Side-chain changes in a minibinder against a Clp R domain-containing protein

The target was a Clp R domain-containing protein from Streptosporangiales.

Target sequence: MFARFTEEARKAVIRAGILALDAGRPTLETDLMLLALAETRPFTLRSFTATAAAVRERVGAGDTGALLSTLGIDVDVVRRRTRAGADDPAAWRLRRSRVRPLRVMLYGPLGQLPLAMHARKVVEVALWRPGPVTGEHLMWGLLADGANGTARVLSDLGVDLRDLVQELGMPVARRSA

Starting minibinder sequence: NNSDDDGDRIIVVEKEEKDGKYFLYVFTYNKDGKLLDMMKFYIPGVNEKQYDEIYRALERVVNPDQ

Predicted structure:
């Protein structure tokens, strides 16, 4: 599935997976996908005014990397030296299950986990569009499903959702023919 | 000894207290038990409880999936 992703969008999903593994989550959820987008910024959305720190606090993800970094331990260096290809986007796979076609899995050097239903929807909605999956498409997928809580998180952090949706140039406007 | 899978490497985090100083090591072994790499970190200005918390944090970074 990553073959259709831009490099930036692929890195964002991989970052979300690393965040979920670090947090001991059984699945990749939309809250950590949102945090990964806020951290990696695979887009140039001016209306995305929430900081990564604010999103992290709101979703309660913790910050193991910051703790270790204050001690001179570079988590990215440690990962690269202990796990071959840990930070290489090419070493990670996003795959639909052959046995359970509604199940999407993220596989990588640090581990594997299923995408939760709402996170799978984000990826699938983005893949239904022609062309590459971009960071903007991932952001749109998070906003298009009101049940995953992204709109609430961003609204609570003072993001103007109408401006954000307008800046994204939503697929509905392109499909209005 | 190269692997397509992280499960083929054994990563061990060890604590060492030496001369009143705290250290953490990260050892990387292949599946045959041969040492491939070692990192050493000095952990200054912490008590034993904080040292243990840092050890566990580093363990989660290198062995996140169990």
């Amino acid at each position: 599935m990553f073959a259709r992703f831009t490099e930036e969008a692929r890195k964002a999903v991989i970052r979300a997976g690393i965040l979920a593994l670090d947090a001991g989550r059984p699945t990749l959820e939309t809250d950590l996908m949102l945090l990964a987008l806020a951290e990696t910024r695979p887009f140039t959305l001016r209306s995305f005014t929430a900081t990564a720190a604010a999103v992290r606090e709101r979703v309660g993800a913790g910050d193991t990397g910051a703790l270790l970094s204050t001690l001179g331990i570079d988590v990215d260096v440690v990962r690269r030296r202990t796990r071959a290809g840990a930070d290489d986007p090419a070493a990670w796979r996003l795959r639909r299950s052959r046995v359970r076609p509604l199940r999407v899995m993220l596989y990588g050097p640090l581990g594997q986990l299923p995408l939760a239903m709402h996170a799978r929807k984000v990826v699938e909605v983005a893949l239904w569009r022609p062309g590459p999956v971009t960071g903007e498409h991932l952001m749109w997928g998070l906003l298009a499903d009101g049940a995953n809580g992204t709109a609430r998180v961003l609204s609570d952090l003072g993001v103007d959702l109408r401006d954000l949706v307008q800046e994204l140039g939503m697929p509905v406007a392109r499909r209005s023919a | 000894n190269n692997s397509d899978d992280d499960g083929d490497r054994i990563i061990v985090v060890e604590k060492e207290e030496k001369d009143g100083k705290y250290f953490l090591y990260v050892f990387t072994y292949n599946k045959d038990g041969k040492l491939l790499d070692m990192m050493k970190f000095y952990i200054p200005g912490v008590n034993e409880k904080q040292y243990d918390e840092i050890y566990r944090a580093l363990e989660r970074v290198v062995n996140p999936d169990q």

Every structure and every effect on binding described here came from computation, not experiment.

(1) The first mutant combined Asp6→Ser, at a loop residue grazing target Ala84, with Leu58→Gly, at a helix residue resting on target Leu68. Predicted affinity fell sharply from that of the starting design. No reliable binding pose emerged. Glycine may have removed hydrophobic support and loosened the helix, although neither change was tested alone.

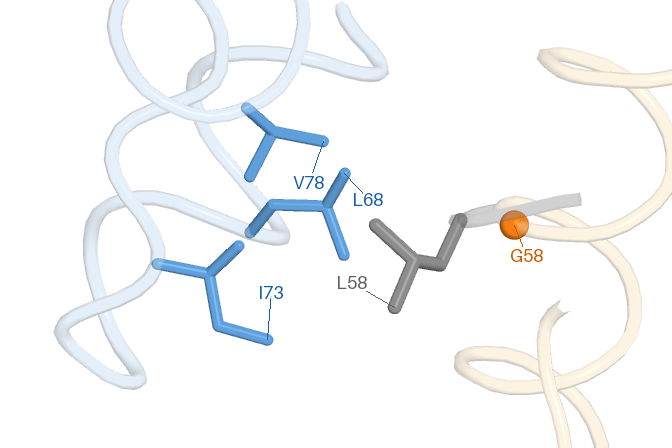
Leu58→Gly superimposed on the earlier pose, with the old side chain gray, the new residue orange, and target Leu68, Ile73 and Val78 blue. Throughout, dashed lines are the polar contacts of just the one model drawn; some don't hold up in repeat predictions, and the text doesn't count them.

(2) Met39→Asp replaced a third-strand residue lying against target Val78 and Arg81, while Arg60→Gln replaced a helix residue skimming target Asp22 and Thr64. The pair was predicted to be highly detrimental to binding. The binder could not be placed with confidence, perhaps because a carboxylate beside the target's valine was costly to bury.

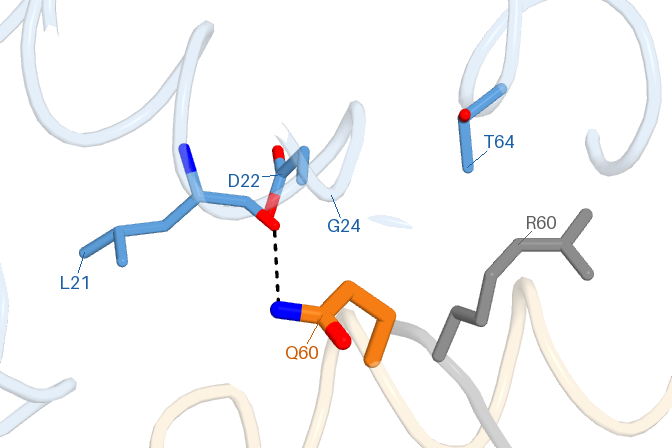
Arg60→Gln with target Leu21, Asp22, Gly24 and Thr64.

(3) Ala57→Leu altered a helix contact with target Leu68, and Asp65→Gln a loop residue at the edge of target Leu110 and Gly111. Following these changes, modelled binding was enhanced, and this mutant became the working design. Leu57 reached target Thr64 and Leu67, while Gln65 met target Leu21 and hydrogen-bonded to the backbone of target Gln112. Binder Arg60 also settled against target Ala23 and Gly24. Both the larger hydrophobic surface and the new hydrogen bond could have contributed.

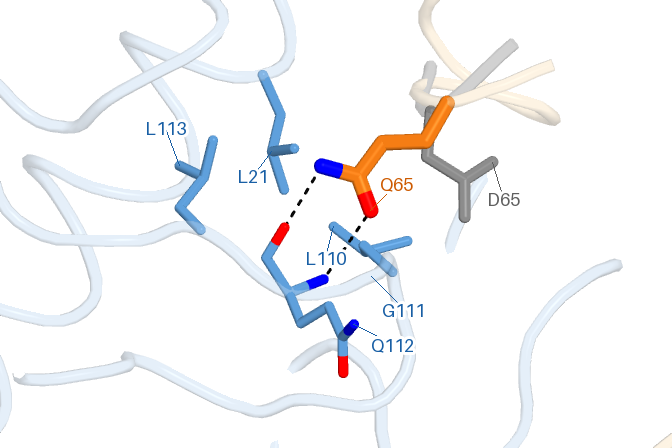
Asp65→Gln with target Leu21 and Leu110 through Leu113.

(4) Thr28→Ser, on the second strand, accompanied Leu58→Asn. Thr28 had lightly touched target Arg81 and Thr82, as Leu58 had target Leu68, Ile73 and Val78. Engagement was predicted to be severely impaired. No dependable pose was found. As in the first mutant, losing Leu58 may have weakened a hydrophobic helix face, however light its direct contacts.

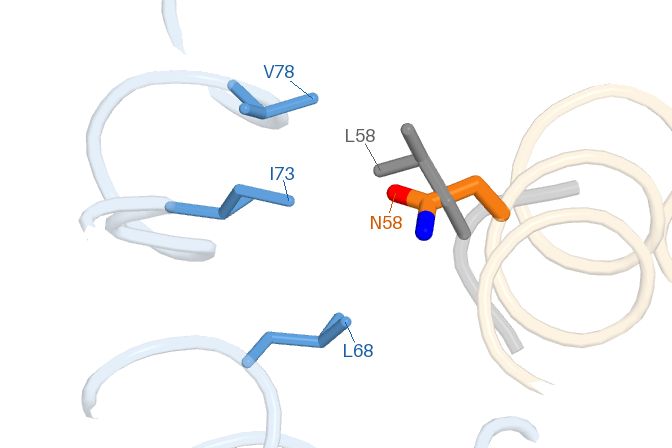
Leu58→Asn superimposed on the earlier pose, with target Leu68, Ile73 and Val78.

(5) Arg9→Phe replaced a loop residue hydrogen-bonded to the backbone of target Arg81, and Ile54→Leu a helix residue against target Leu71. Together they hurt computed binding badly. Phe9 only brushed target Thr82, whereas Leu54 contacted target Leu67 and Leu71. Losing arginine's polar group or reshaping position 54 could explain the decline, which the extra contact did not prevent.

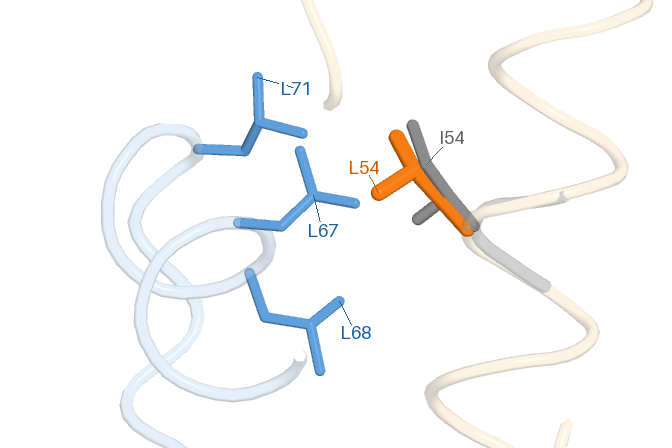
Ile54→Leu with target Leu67, Leu68 and Leu71.

(6) Asp37→Leu altered the third-strand residue salt-bridged to target Arg81, and Pro64→Met a loop residue lying on target Leu21 and Leu110. This mutant was predicted to bind far worse. Its pose was uncertain. Leucine cannot pair with a charge and methionine lacks proline's rigidity, so either loss might have mattered.

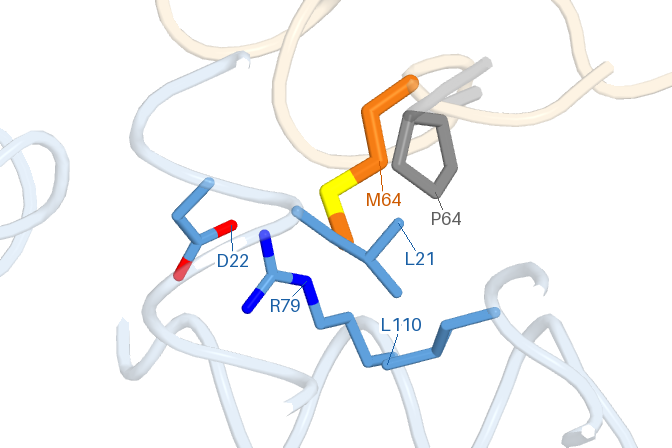
Pro64→Met with target Leu21, Asp22, Arg79 and Leu110.

(7) Thr28→Tyr enlarged a residue just reaching target Arg81 and Thr82, and Gln65→Asn shortened the one engaging target Leu21 and Gln112. Predicted affinity diminished greatly versus the working design. Tyr28 pressed against both its neighbours and hydrogen-bonded to target Thr82, but Asn65 kept only marginal contacts. Binder Ile11 lost its packing against target Arg83, Val62 its hydrogen bond to that residue, and Val61 its packing against target Arg79. The ring may have displaced these partners, or asparagine may have been too short.

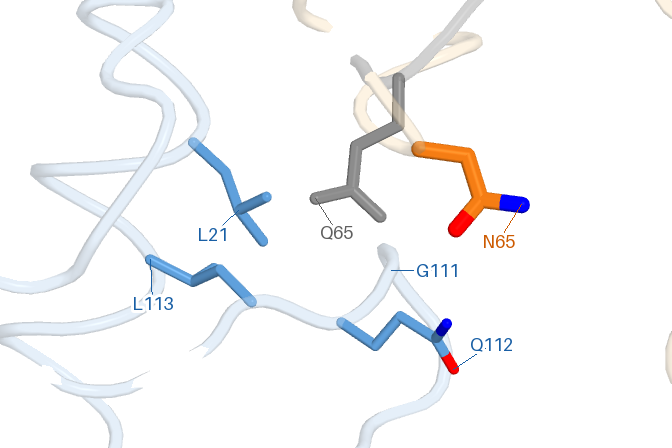
Gln65→Asn with target Leu21, Gly111, Gln112 and Leu113.

(8) Ile11→Leu changed a first-strand residue against target Thr82 and Arg83, and Pro44→Val a loop residue grazing target Leu71. The combination was predicted to be roughly neutral and was not kept. Both positions held their contacts, and binder Ile43 gained one with target Ile73, suggesting tolerance of similar nonpolar side chains.

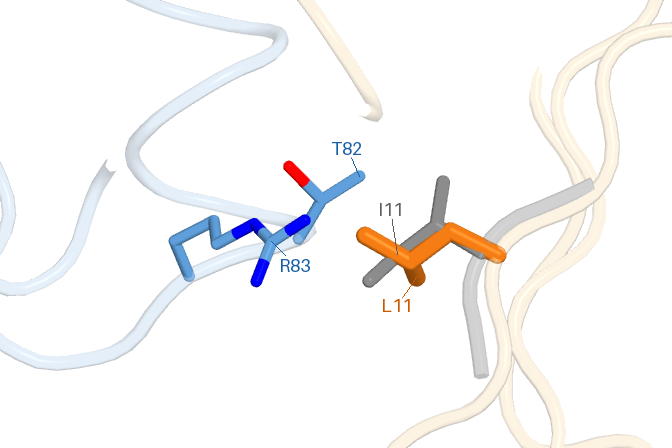
Ile11→Leu with target Thr82 and Arg83.

(9) Met39→Asp was paired with Leu57→Asn. The methionine had covered target Val78 and Arg81, and the leucine target Thr64 and Leu67. Following these changes, modelled binding was greatly reduced. No convincing pose remained, plausibly because short polar groups suited these largely nonpolar contacts poorly.

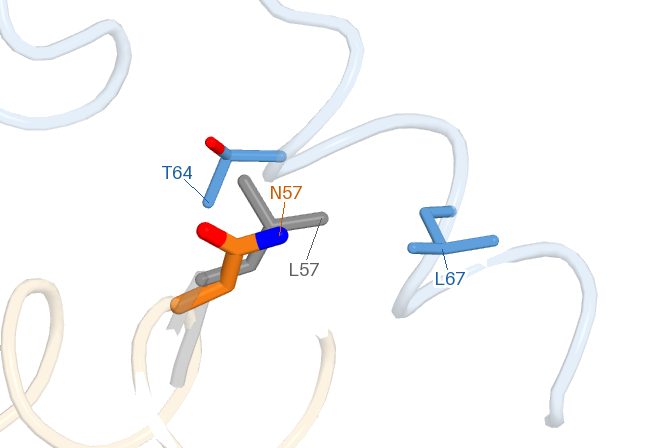
Leu57→Asn with target Thr64 and Leu67.

(10) Ser3→Asp changed a loop residue without lasting target contact, and Ile54→Thr the helix residue on target Leu71. Engagement was predicted to be enhanced, and both changes entered the working design. Asp3 remained unengaged, and Thr54 still met target Leu71. Binder Ile43 gained contacts with target Leu71 and Ile73, and binder Leu57 with target Leu68. Threonine, smaller than isoleucine or leucine, may have let its neighbours approach, although a contribution from Asp3 could not be excluded.

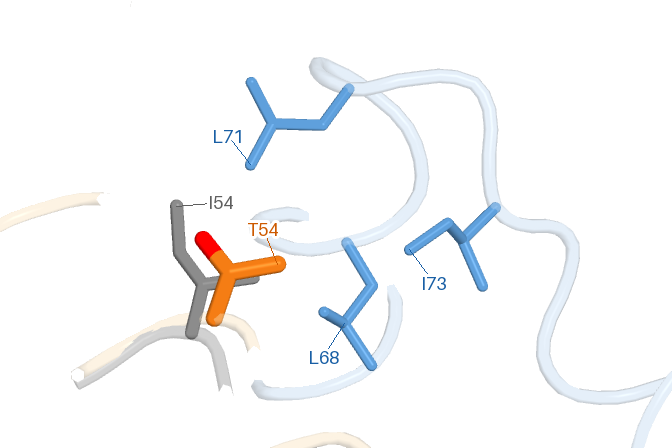
Ile54→Thr with target Leu68, Leu71 and Ile73.

(11) Asp6→Ala, Met39→Gln and Glu59→Phe came together. Asp6 had rested on target Ala84 and Met39 on target Val78 and Arg81, while helical Glu59 had no persistent target partner. The set neither helped nor hurt computed binding appreciably and was left behind. Ala6 only grazed its partner, Phe59 stayed unengaged, and Gln39 preserved both contacts. Position 39 thus seemed to accept a long, uncharged side chain even when polar.

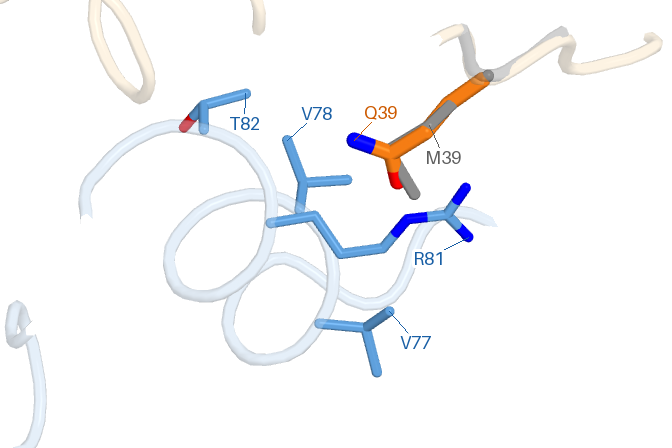
Met39→Gln with target Val77, Val78, Arg81 and Thr82.

(12) Asp37→Lys reversed the charge paired with target Arg81. Arg60→Phe replaced a residue lying along target Asp22, Ala23 and Gly24 and hydrogen-bonded to the Asp22 backbone. The mutant was predicted to bind much worse. Lys37 still touched target Arg81, and Phe60 target Asp22 and Gly24, but both polar interactions vanished, as did binder Arg9's hydrogen bond. Repulsion between the lysine and the target's arginine may have compounded these losses.

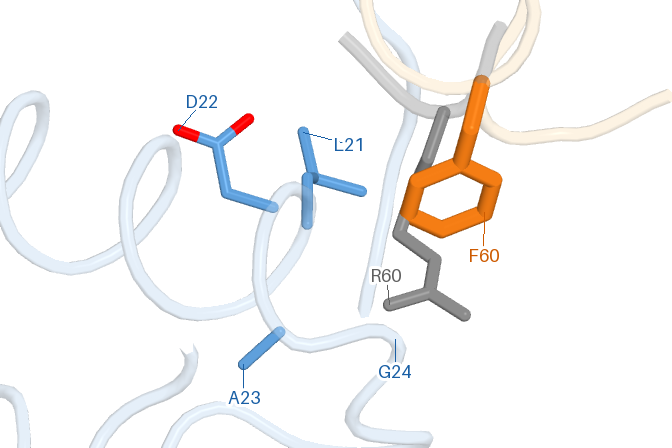
Arg60→Phe with target Leu21 through Gly24.

(13) Val26→Tyr, on the second strand, accompanied the terminal Gln66→Arg. The old residues had just reached target Thr82 and Arg83, respectively. Predicted affinity dropped steeply. Tyr26 lay against target Val78 and Thr82, and Arg66 found no stable partner. Binder Met39 lost its packing against target Val78, as did binder Leu58 against target Ile73, suggesting that the ring crowded existing contacts.

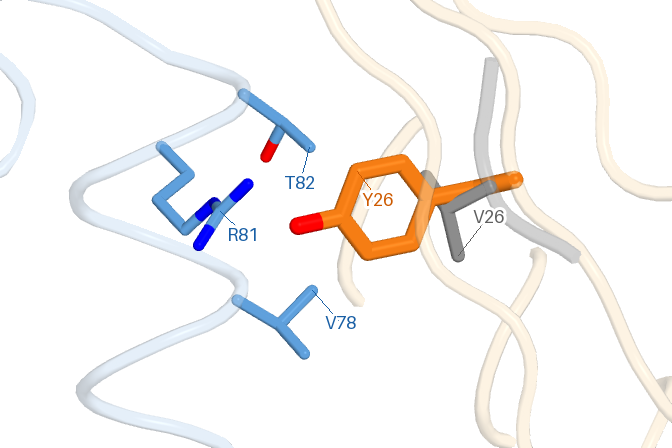
Val26→Tyr with target Val78, Arg81 and Thr82.

(14) Asp6→Ala was combined with Pro44→Lys and Glu59→Asn. Asp6 had contacted target Ala84, Pro44 had skimmed target Leu71, and Glu59 had been unengaged. The set was predicted to benefit binding and joined the working design. Lys44 still skimmed target Leu71, while Ala6 and Asn59 made no lasting contact. Binder Val46 gained contact with target Leu71, and binder Arg9 lost its hydrogen bond. Removing proline may have let the loop settle, but the contacts did not clearly explain the gain.

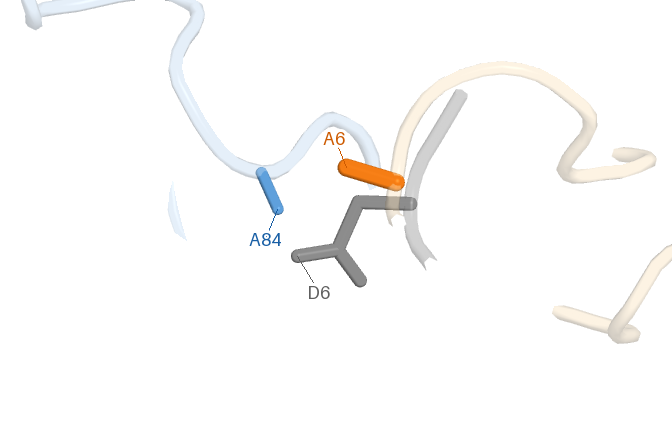
Asp6→Ala with target Ala84.

(15) Asn2→Asp and Tyr22→Phe changed loop and second-strand residues lacking stable target contacts, while Tyr42→Asp changed a third-strand residue brushing target Leu71. Engagement was predicted to be essentially preserved, and the working design stood. Contacts at these positions were unchanged, consistent with peripheral roles, although binder Arg9 regained its hydrogen bond to the backbone of target Arg81.

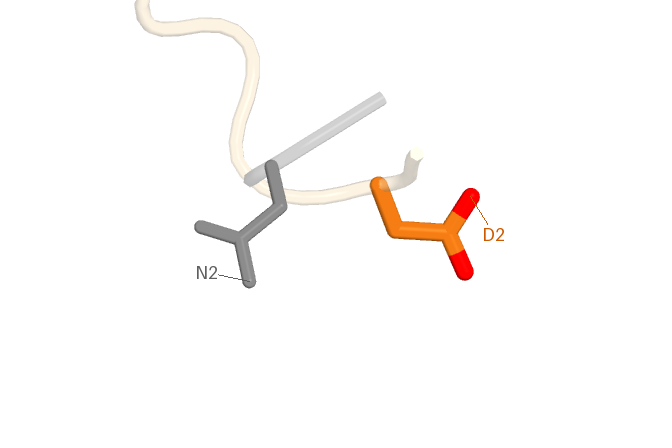
Asn2→Asp with the old binder superimposed on the new pose and no target residue near enough to draw.

The best design was mutant 14, which carried Ser3→Asp, Asp6→Ala, Pro44→Lys, Ile54→Thr, Ala57→Leu, Glu59→Asn and Asp65→Gln. Its interface was confidently modelled, and its predicted binding far exceeded that of the starting design.

Final sequence: NNDDDAGDRIIVVEKEEKDGKYFLYVFTYNKDGKLLDMMKFYIKGVNEKQYDETYRLLNRVVNPQQ

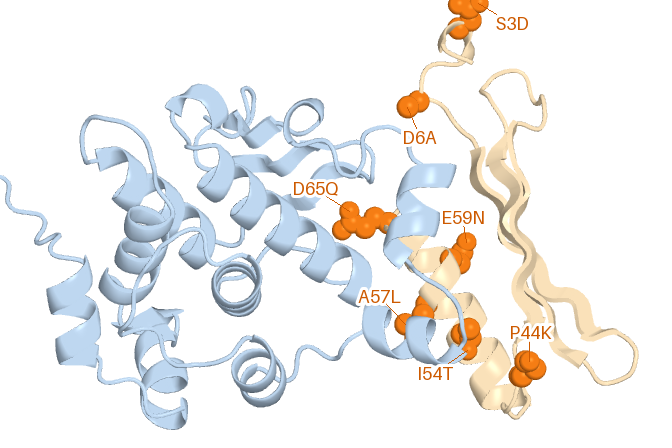
The final complex, with the target pale blue, the binder pale orange and side chains differing from the start as orange spheres.

The predictions favoured largely nonpolar coverage of the target surface from Leu67 to Val78, supplied by binder Met39, Phe41, Ile43, Val46, Thr54, Leu57, Leu58 and Val61. They preferred leucines at 57 and 58, a compact threonine at 54 and a long, uncharged side chain at 39, and accepted isoleucine or leucine at 11 beside target Thr82. Around this patch, they favoured binder Asp37 opposite target Arg81, Arg60 at the backbone of target Asp22, and Pro64 and Gln65 against target Leu21. Binder Asn63 and the Val62 backbone also hydrogen-bonded to target Arg83.

The predictions disfavoured mutants with aspartate at 39, asparagine at 57 or 65, glycine or asparagine at 58, tyrosine at 26 or 28, Phe9 together with Leu54, or no negative charge at 37. Because changes were always made in groups, these preferences for individual positions remained inferences.